# Mutating an antibody Fv against an HMA domain-containing protein

Our target is an HMA domain-containing protein from Betaproteobacteria: MPETIFHIPTMRTQDDADAVMFELQDLPCVNQADVHLAEQTAWISHTAMIAPEDLAAALAEAGYEARVQGA

We start from this Fv, numbered sequentially along each chain: VH: EVQLVQSGAEVKKPGESLKISCKGSGYSPTYFRVGWVRQMPGKGLEWMGLIRSRRGTAEYSPSFQGQVTISADKSITTAYLQWSSLKASDTAMYYCAREEDIDTPVFDSWGQGTLVTVSS VL: DIVMTQTPLSSPVTLGQPASISCRSSQSLLTFRGDDLLSWLQQRPGQPPRLLIYEASNRASGVPDRFSGSGAGTDFTLKISRVEAEDVGVYYCMQTYDIFATFGGGTKVEIK

Here is the predicted structure of the unmutated complex.
Amino acid sequence: MPETIFHIPTMRTQDDADAVMFELQDLPCVNQADVHLAEQTAWISHTAMIAPEDLAAALAEAGYEARVQGA
Amino acid sequence: EVQLVQSGAEVKKPGESLKISCKGSGYSPTYFRVGWVRQMPGKGLEWMGLIRSRRGTAEYSPSFQGQVTISADKSITTAYLQWSSLKASDTAMYYCAREEDIDTPVFDSWGQGTLVTVSS
Amino acid sequence: DIVMTQTPLSSPVTLGQPASISCRSSQSLLTFRGDDLLSWLQQRPGQPPRLLIYEASNRASGVPDRFSGSGAGTDFTLKISRVEAEDVGVYYCMQTYDIFATFGGGTKVEIK
């Protein structure tokens, strides 16, 4: 299953981490997410039917800028 | 969530519509997915699809896409499985299953089943 | 689709003896978290499925310790250390690594 890793510099509090987790798990084609507040990262397993750009767009609409890590 | 209660058995004729329900009592309906599973007489389990609790978005296994509709009410305490036109081949036991923990896709709660019999 | 292959199809067992059920997936079920998304379900005669084991080896709440799960990647095993009369039924492995779950064909455990 495809995996995407984001850096999310605007995720600074536990409330931010909870909001990011909630948004990712609500998206279609997302199977599992893991959010690491200290590293400001999110790890997502998803199908190829949702692109990393679509994941990032959903987070941006929730107020969180996400950048693919290693890109 | 602790318990899933499904609607009662149905006896139908080909061409009729049907909507069966799966009612859960739970803590946070916005965190979980509800899946539907078919078990044809004497056969194994088949995943039909799921609905996500908050958005109410349904996702279907390819063999069931266009064959059934999965939906939920606004409170996301009740999920539904419905047919617009039943076939004899729809005769089966139907189970709902609920994911309780948002961190892990594990379906830990199962309904008692709804037997649907479609015969002329 | 992830294909799940169970063996044996039938496992007649003398009461008090062990049973072992194998499940193989067509691809690895291991996630980025280091967990295998493989569950074992029990379906007693006339009853709905019941979760026994999740993430390959974790017993669900209320499941007796005579049930154990092991394996990783593509090969998984359910063991019943001493089969009791109440253990009669069909056992299924289930993957949730993909959004669309798939099941093994089932293994019928019965007392001989």
């Amino acid at each position: 299953m495809p995996e995407t890793i984001f850096h999310i510099p605007t995720m600074r509090t536990q409330d931010d981490a909870d909001a990011v987790m909630f948004e990712l798990q609500d998206l279609p084609c997302v199977n599992q997410a893991d959010v690491h507040l200290a590293e400001q990262t999110a790890w997502i397993s998803h199908t190829a039917m949702i692109a990393p750009e679509d994941l990032a767009a959903a987070l941006a609409e929730a107020g969180y800028e996400a950048r693919v890590q290693g890109a | 969530e602790v318990q899933l209660v499904q609607s009662g058995a149905e006896v139908k004729k080909p061409g009729e519509s049907l909507k069966i329900s799966c009612k859960g009592s739970g803590y946070s309906p916005t965190y979980f997915r509800v899946g539907w599973v078919r078990q044809m007489p004497g056969k194994g389990l088949e995943w039909m699809g799921l609905i996500r609790s908050r958005r109410g978005t349904a996702e279907y296994s390819p063999s069931f896409q266009g064959q059934v509709t999965i939906s939920a009410d606004k409170s996301i305490t009740t999920a539904y499985l419905q047919w617009s036109s039943l076939k004899a081949s729809d005769t089966a036991m139907y189970y709902c299953a609920r994911e309780e923990d948002i961190d892990t896709p594990v379906f830990d709660s199962w309904g008692q089943g709804t037997l649907v019999t479609v015969s002329s | 689709d992830i294909v799940m292959t169970q063996t044996p199809l039938s496992s007649p067992v003398t009461l008090g003896q062990p049973a072992s059920i194998s499940c193989r997936s067509s691809q690895s079920l291991l996630t980025f978290r280091g967990d295998d998304l493989l569950s074992w379900l029990q379906q007693r005669p006339g009853q709905p499925p019941r979760l026994l084991i999740y993430e390959a080896s974790n017993r669900a709440s209320g499941v007796p310790d005579r049930f154990s799960g092991s394996g990783a990647g593509t090969d998984f095993t359910l063991k019943i250390s001493r089969v009791e009369a109440e253990d009669v039924g069909v056992y299924y492995c289930m993957q949730t690594y993909d959004i669309f779950a798939t099941f093994g064909g089932g293994t019928k455990v019965e007392i001989k």

Every structure and outcome here is computed rather than measured.

## Light T31I + R33A

The first candidate puts nonpolar side chains at two CDR-L1 positions. The starting Fv has no reliable placement on the target, so we cannot say what the old residues touch.

The modelled interface deteriorates, and we keep the starting design as the parent sequence. The candidate's placement is also uncertain, leaving no contacts to explain why.

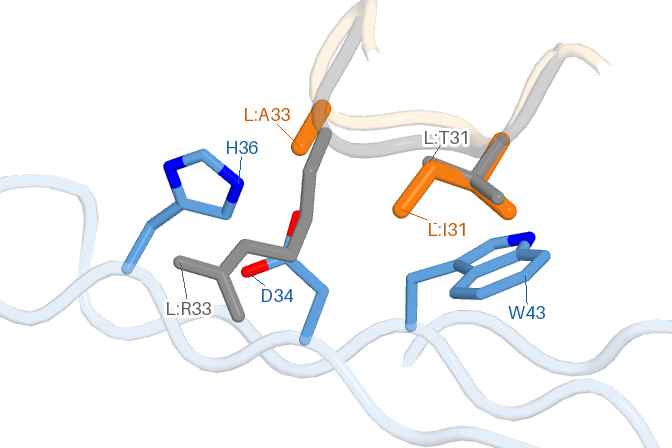
Light T31I + R33A near target D34, H36 and W43, with the old binder laid onto the new pose, old side chains gray, new ones orange and target residues blue. Here and below, any dashes link polar atoms that lie close in one sampled model; a bond that most other predictions lack is treated as absent in the text.

## Heavy R52W + I102S, light F32N + L37D

Here a CDR-H2 arginine becomes tryptophan, while hydrophobic residues in CDR-H3 and CDR-L1 turn polar. Their original contacts are again unknown.

These mutations are predicted to destabilize the complex and are dropped. No trustworthy pose emerges to suggest a cause.

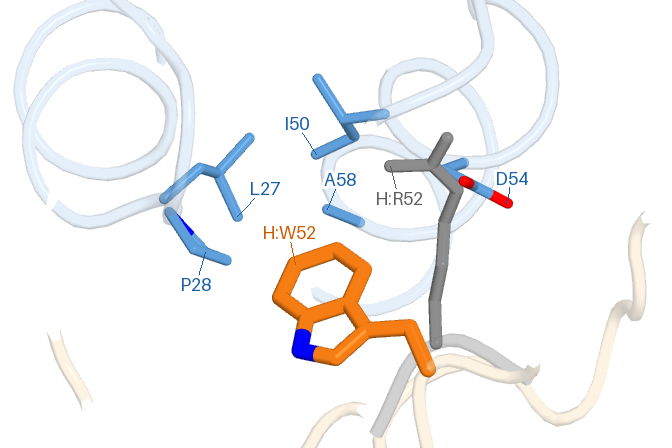
Heavy R52W near target L27, P28 and I50, with the old binder laid onto the new pose.

## Heavy Y31E + R54G

Next, glutamate replaces a CDR-H1 tyrosine and glycine replaces a CDR-H2 arginine, neither old residue having known partners.

Predicted stability is about the same, so the parent sequence stays. We do, however, get a pose to read. Heavy E31 rests against F22 on a target helix, and the backbone of heavy G54 hydrogen-bonds to target D26.

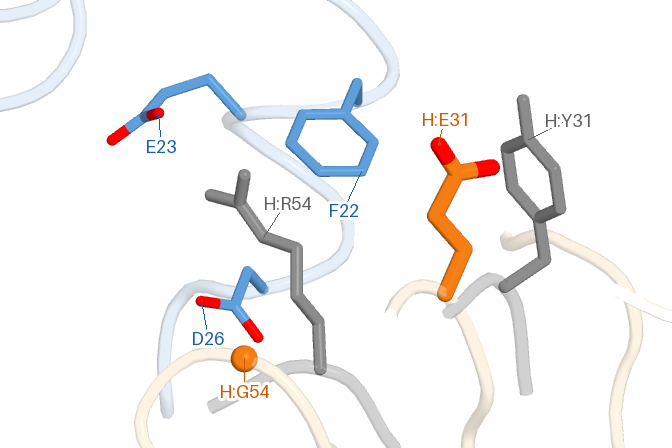
Heavy Y31E + R54G beside target F22, E23 and D26.

## Heavy Y31R + R54G

Take the same two starting residues, but now pair the glycine with arginine at heavy 31.

The modelled interface improves, and this becomes the parent sequence. Heavy G54 again bonds to target D26, while heavy R31 lies against target F22 and D26 and forms a salt bridge with E23. Since the previous candidate also has the glycine, the advantage over it belongs to arginine. A positive charge probably suits this acidic helix better than a negative one.

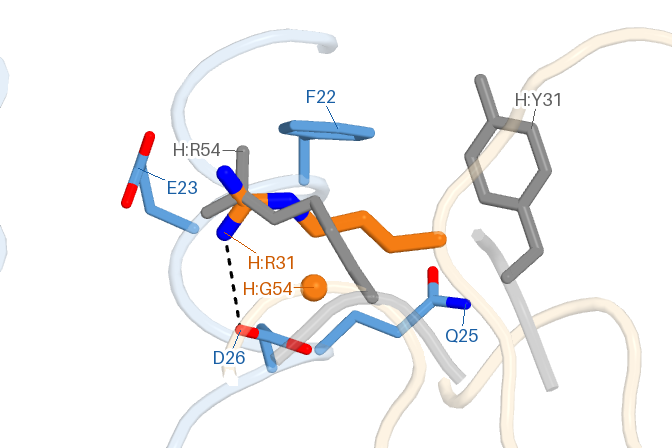
Heavy Y31R + R54G beside target F22, E23, Q25 and D26.

## Heavy R33W + S53Q + G54E, light T31I

Heavy R33 hydrogen-bonds to the backbone of target V30 and contacts N31. Heavy G54 bonds to target D26, which heavy S53 grazes, and light T31 brushes target Q32.

Replacing all four is predicted to destabilize the complex severely, and we leave them as they were. The pose becomes uncertain. Losing the arginine's bond or putting an acid near target D26 could each contribute.

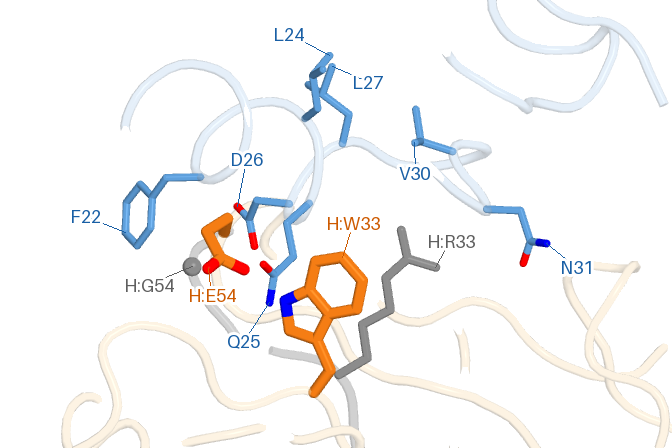
Heavy R33W + G54E laid onto the parent's pose, near target D26, V30 and N31.

## Heavy S53Y, light F32L + R33D + D98S

Light F32 sits against target E3 and W43, and light R33 makes a salt bridge with target D34. Heavy S53 only skims target D26, as light D98 does M1 and N31.

The modelled interface deteriorates sharply, so the parent sequence stands. Without a dependable pose, we can only suspect the charge reversal at light 33, which would face target D34 with another acid.

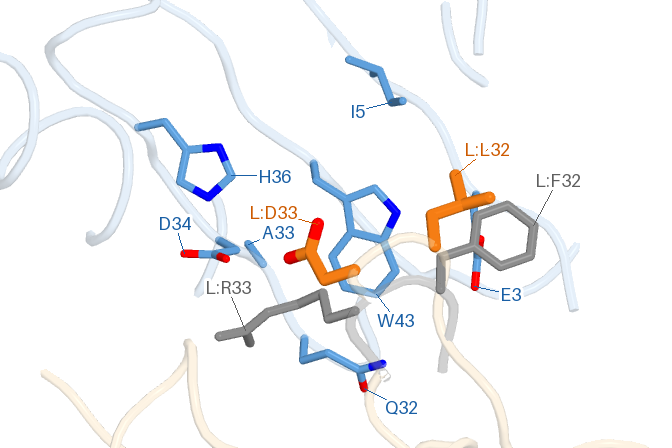
Light F32L + R33D near target E3, D34 and W43.

## Heavy R33D + R52L

Both of these arginines hydrogen-bond to the backbone of target V30. Heavy R52 also bonds to the backbone of target L27 and lies along D26, L27 and P28.

This pair is predicted to destabilize the complex greatly and is discarded. No clear pose remains, plausibly because neither new side chain can donate hydrogen bonds to the target loop's carbonyls.

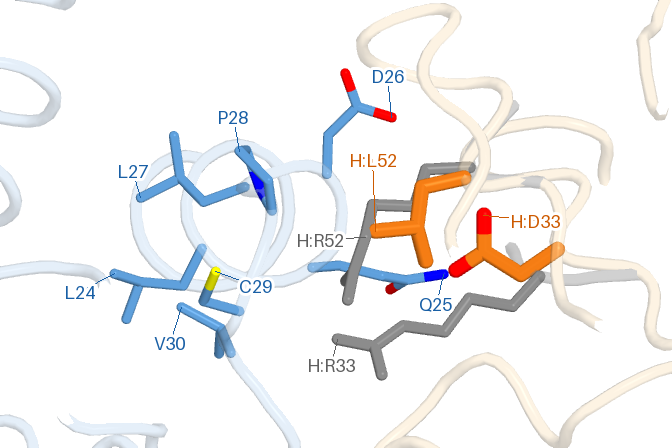
Heavy R33D + R52L laid onto the parent's pose, near target D26, L27, P28 and V30.

## Heavy D101F + T104A

Turning to CDR-H3, heavy D101 just reaches target Q25, and heavy T104 has no consistent partner.

The modelled interface is essentially unchanged, and neither mutation is kept. Heavy F101 finds no lasting contact, and heavy A104 merely grazes target Q32. Both positions seem peripheral in this parent sequence.

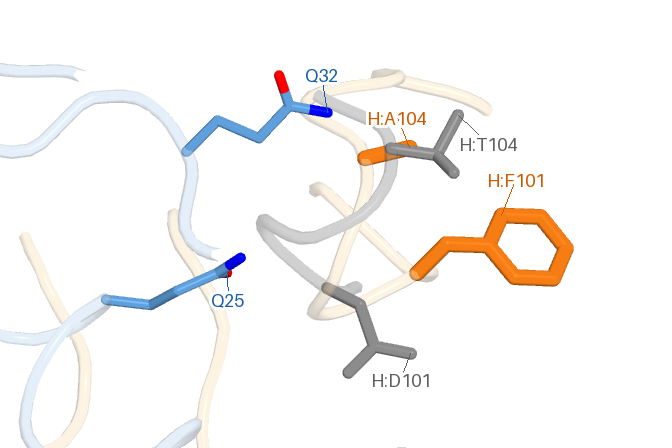
Heavy D101F + T104A near target Q25 and Q32.

## Heavy R31L + R52N + P105T, light R33H

This candidate replaces three arginines: heavy R31, paired with target E23; heavy R52, bonded to the target loop; and light R33, paired with target D34. Heavy P105 leans on target Q32.

We see the modelled interface deteriorate steeply, and we keep the parent sequence. The Fv can no longer be placed reliably. The lost arginines are likely causes, though their effects cannot be separated here.

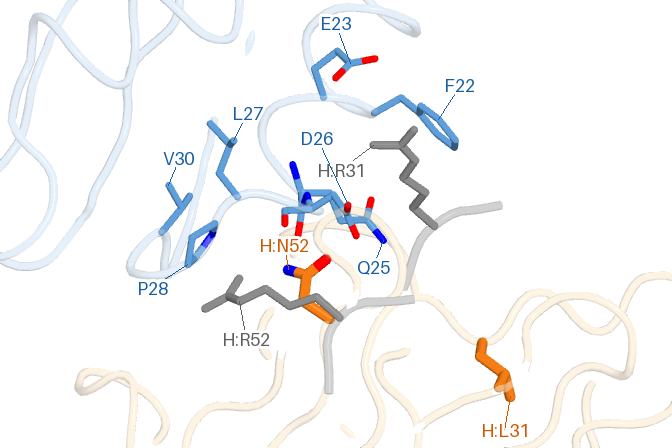
Heavy R31L + R52N laid onto the parent's pose, near target F22, E23, L27 and V30.

## Heavy D103N + P105T, light T31M + F32L

Three of these residues meet target Q32: heavy D103 through a backbone hydrogen bond, heavy P105 by packing, and light T31 only faintly. Light F32 contacts target E3 and W43.

Together the mutations are predicted to stabilize the complex, and all four enter the parent sequence. Heavy N103 has no steady partner, but heavy T105 covers target N31 and Q32. Light M31 reaches target E3 and S45, and light L32 contacts E3 and bonds to it through its backbone.

Nearby, heavy T104 gains a hydrogen bond to the backbone of target A33, and light R33 and L37 engage target Q32. Heavy E59 loses its packing against target P28, as does light R33 against D34. A better fit along the target's strands may explain the gain, but the credit belongs to the group.

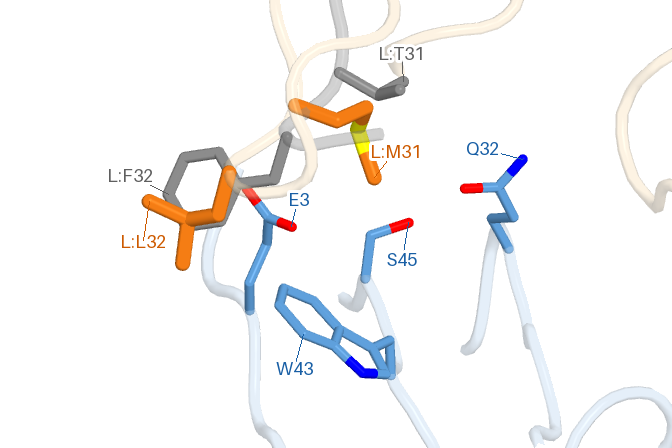
Light T31M + F32L beside target E3, Q32, W43 and S45.

## Light L37F + Y97E

Light L37 touches target Q32. Light Y97, in CDR-L3, lies against target M1 and hydrogen-bonds with both M1 and N31.

With these swaps the modelled interface deteriorates badly, and both are dropped. Light F37 adds contact with target W43, while light E97 keeps the hydrogen bonds but loses the packing against M1. Heavy R52, T104 and T105 also lose contacts, despite gains elsewhere. Perhaps removing one ring and adding another shifts how the whole Fv sits.

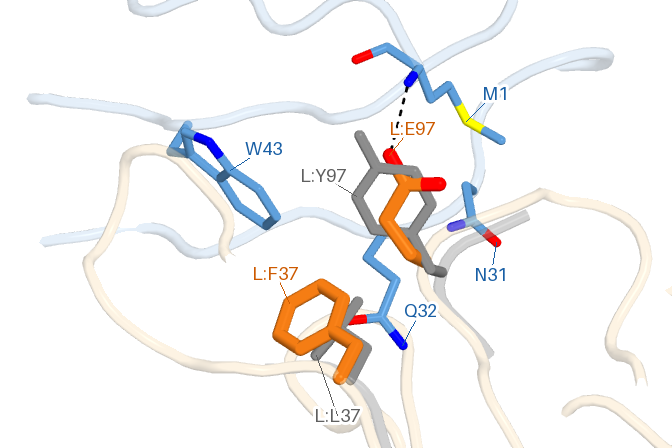
Light L37F + Y97E beside target M1, N31, Q32 and W43.

## Heavy T104A

Now alanine is tried alone at heavy 104, where threonine currently hydrogen-bonds to the backbone of target A33.

The mutation is predicted to destabilize the complex, so threonine stays. Alanine only brushes target Q32, and light L37 loses its packing there. The missing hydroxyl is the likely reason. That also fits the earlier neutral candidate containing T104A, whose parent had no such bond to lose.

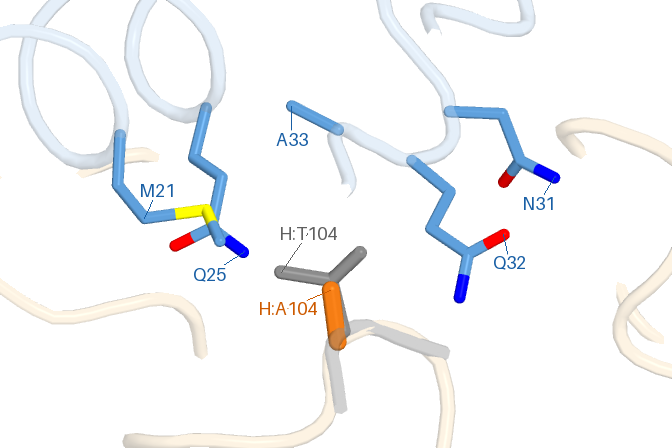
Heavy T104A near target Q25, Q32 and A33.

## Heavy R33M + T104S + T105S, light D98N

Heavy R33 now bonds to the target backbone at Q25, V30 and N31. Heavy T104 bonds to target A33, heavy T105 contacts N31 and Q32, and light D98 touches M1.

A large deterioration of the modelled interface follows, and nothing is carried forward. The pose is unresolved. Methionine cannot reproduce the arginine's hydrogen bonds, although the other mutations may matter too.

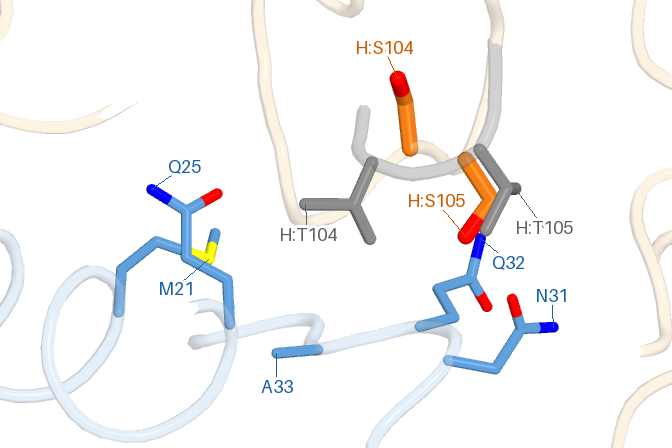
Heavy T104S + T105S laid onto the parent's pose, near target N31, Q32 and A33.

## Heavy R52S

Heavy R52 stretches along target D26, L27 and P28, bonding to the backbone of Q25, L27 and V30. Here it becomes serine.

That mutation alone is predicted to destabilize the complex severely, and we retain the arginine. No credible pose survives. Serine is presumably too short to span those backbone carbonyls.

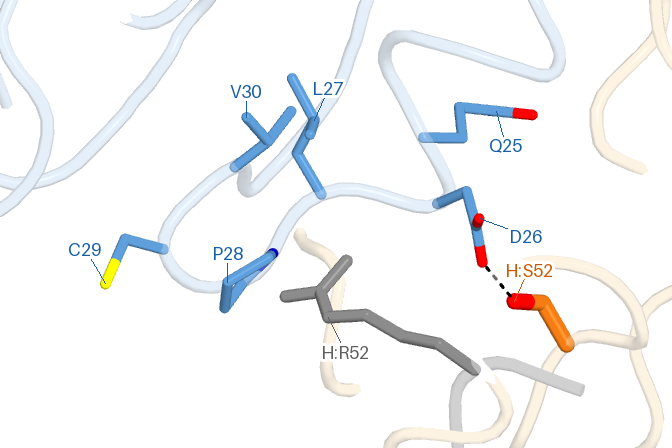
Heavy R52S beside target residues Q25 through V30.

## Heavy I102K

Heavy I102, in CDR-H3, makes only glancing contact with target M21. This candidate substitutes lysine.

The modelled interface improves, and K102 joins the parent sequence. Lysine lightly touches target Q14, D18 and M21, and the salt bridge from heavy R31 to target E23 reappears. Attraction toward the acidic D18 may help, but such faint contacts do not settle the explanation.

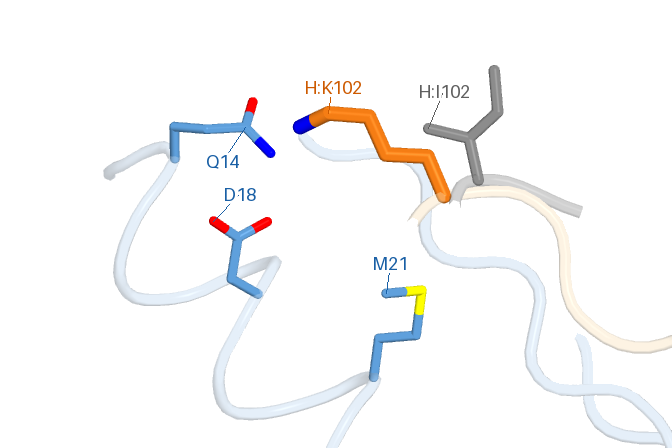
Heavy I102K near target Q14, D18 and M21.

## Light M31T

Light M31 rests against target E3, and here it returns to the original threonine.

The reversion is predicted to destabilize the complex greatly, so methionine remains. Threonine contacts target W43 instead, and light L32 loses its packing there. Heavy R31 loses its bridge to target E23, and heavy R33 its bond to V30. Methionine's reach may help seat both chains.

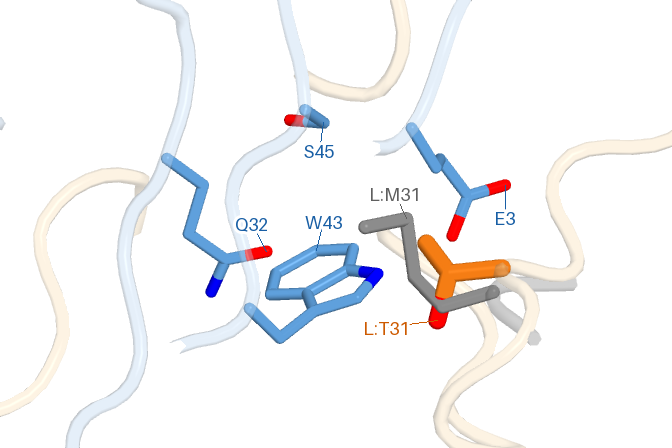
Light M31T near target E3, Q32, W43 and S45.

## Heavy R31Y + G54R + T105P, light L32I

Three heavy positions revert: R31, which meets target F22 and E23; G54, bonded to D26; and T105, against N31 and Q32. Light L32, touching target E3 and W43, becomes isoleucine.

The modelled interface deteriorates drastically, and the parent sequence is unchanged. With no reliable pose, we can only infer that disturbing helix and strand contacts together is costly.

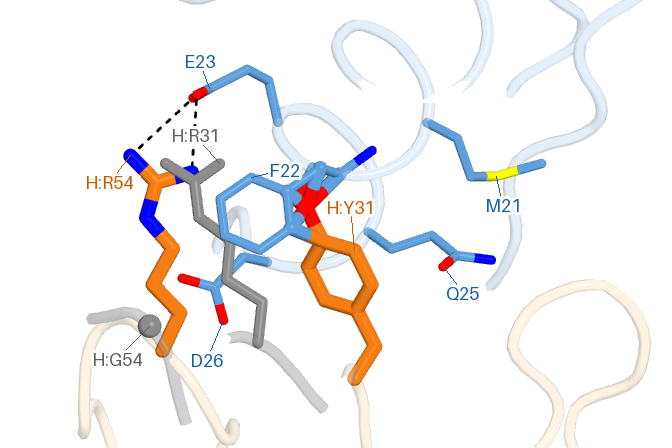
Heavy R31Y + G54R near target F22, E23 and D26.

## Heavy Y31R + R54G + I102K + D103N + P105T, light T31M + F32L

These mutations make up the best design overall. Its modelled interface improves greatly on the start, though confidence in that interface is moderate.

Here is its sequence: VH: EVQLVQSGAEVKKPGESLKISCKGSGYSPTRFRVGWVRQMPGKGLEWMGLIRSGRGTAEYSPSFQGQVTISADKSITTAYLQWSSLKASDTAMYYCAREEDKNTTVFDSWGQGTLVTVSS VL: DIVMTQTPLSSPVTLGQPASISCRSSQSLLMLRGDDLLSWLQQRPGQPPRLLIYEASNRASGVPDRFSGSGAGTDFTLKISRVEAEDVGVYYCMQTYDIFATFGGGTKVEIK

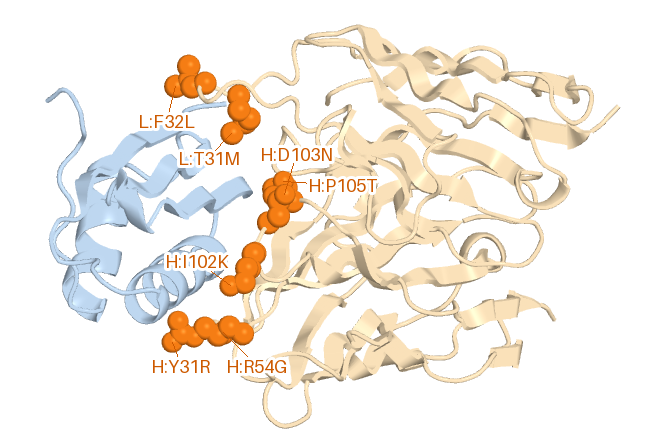
The whole final complex, with the target pale blue, the binder pale orange and side chains that differ from the start as orange spheres.

So what does this target want? The predictions favor long hydrogen-bond donors facing its backbone from Q25 to N31, supplied by arginines at heavy 33 and 52. The evidence is firmest for R52, which is tested alone.

Along the target's acidic helix, they favor positive charge: heavy R31 at E23, heavy R55 at D26 and heavy K102 near D18, accompanied by glycine at heavy 54. Against its strands, they favor threonines at heavy 104 and 105, methionine at light 31 beside leucine at light 32, and light R33 facing target D34. Light Y97 offers an aromatic ring to target M1.

The predictions argue against shortening heavy R52 or light M31, or removing the hydroxyl of heavy T104 once it bonds to the target. More tentatively, since these mutations come in groups, they disfavor acids at heavy 33 and 54 and at light 33 and 97.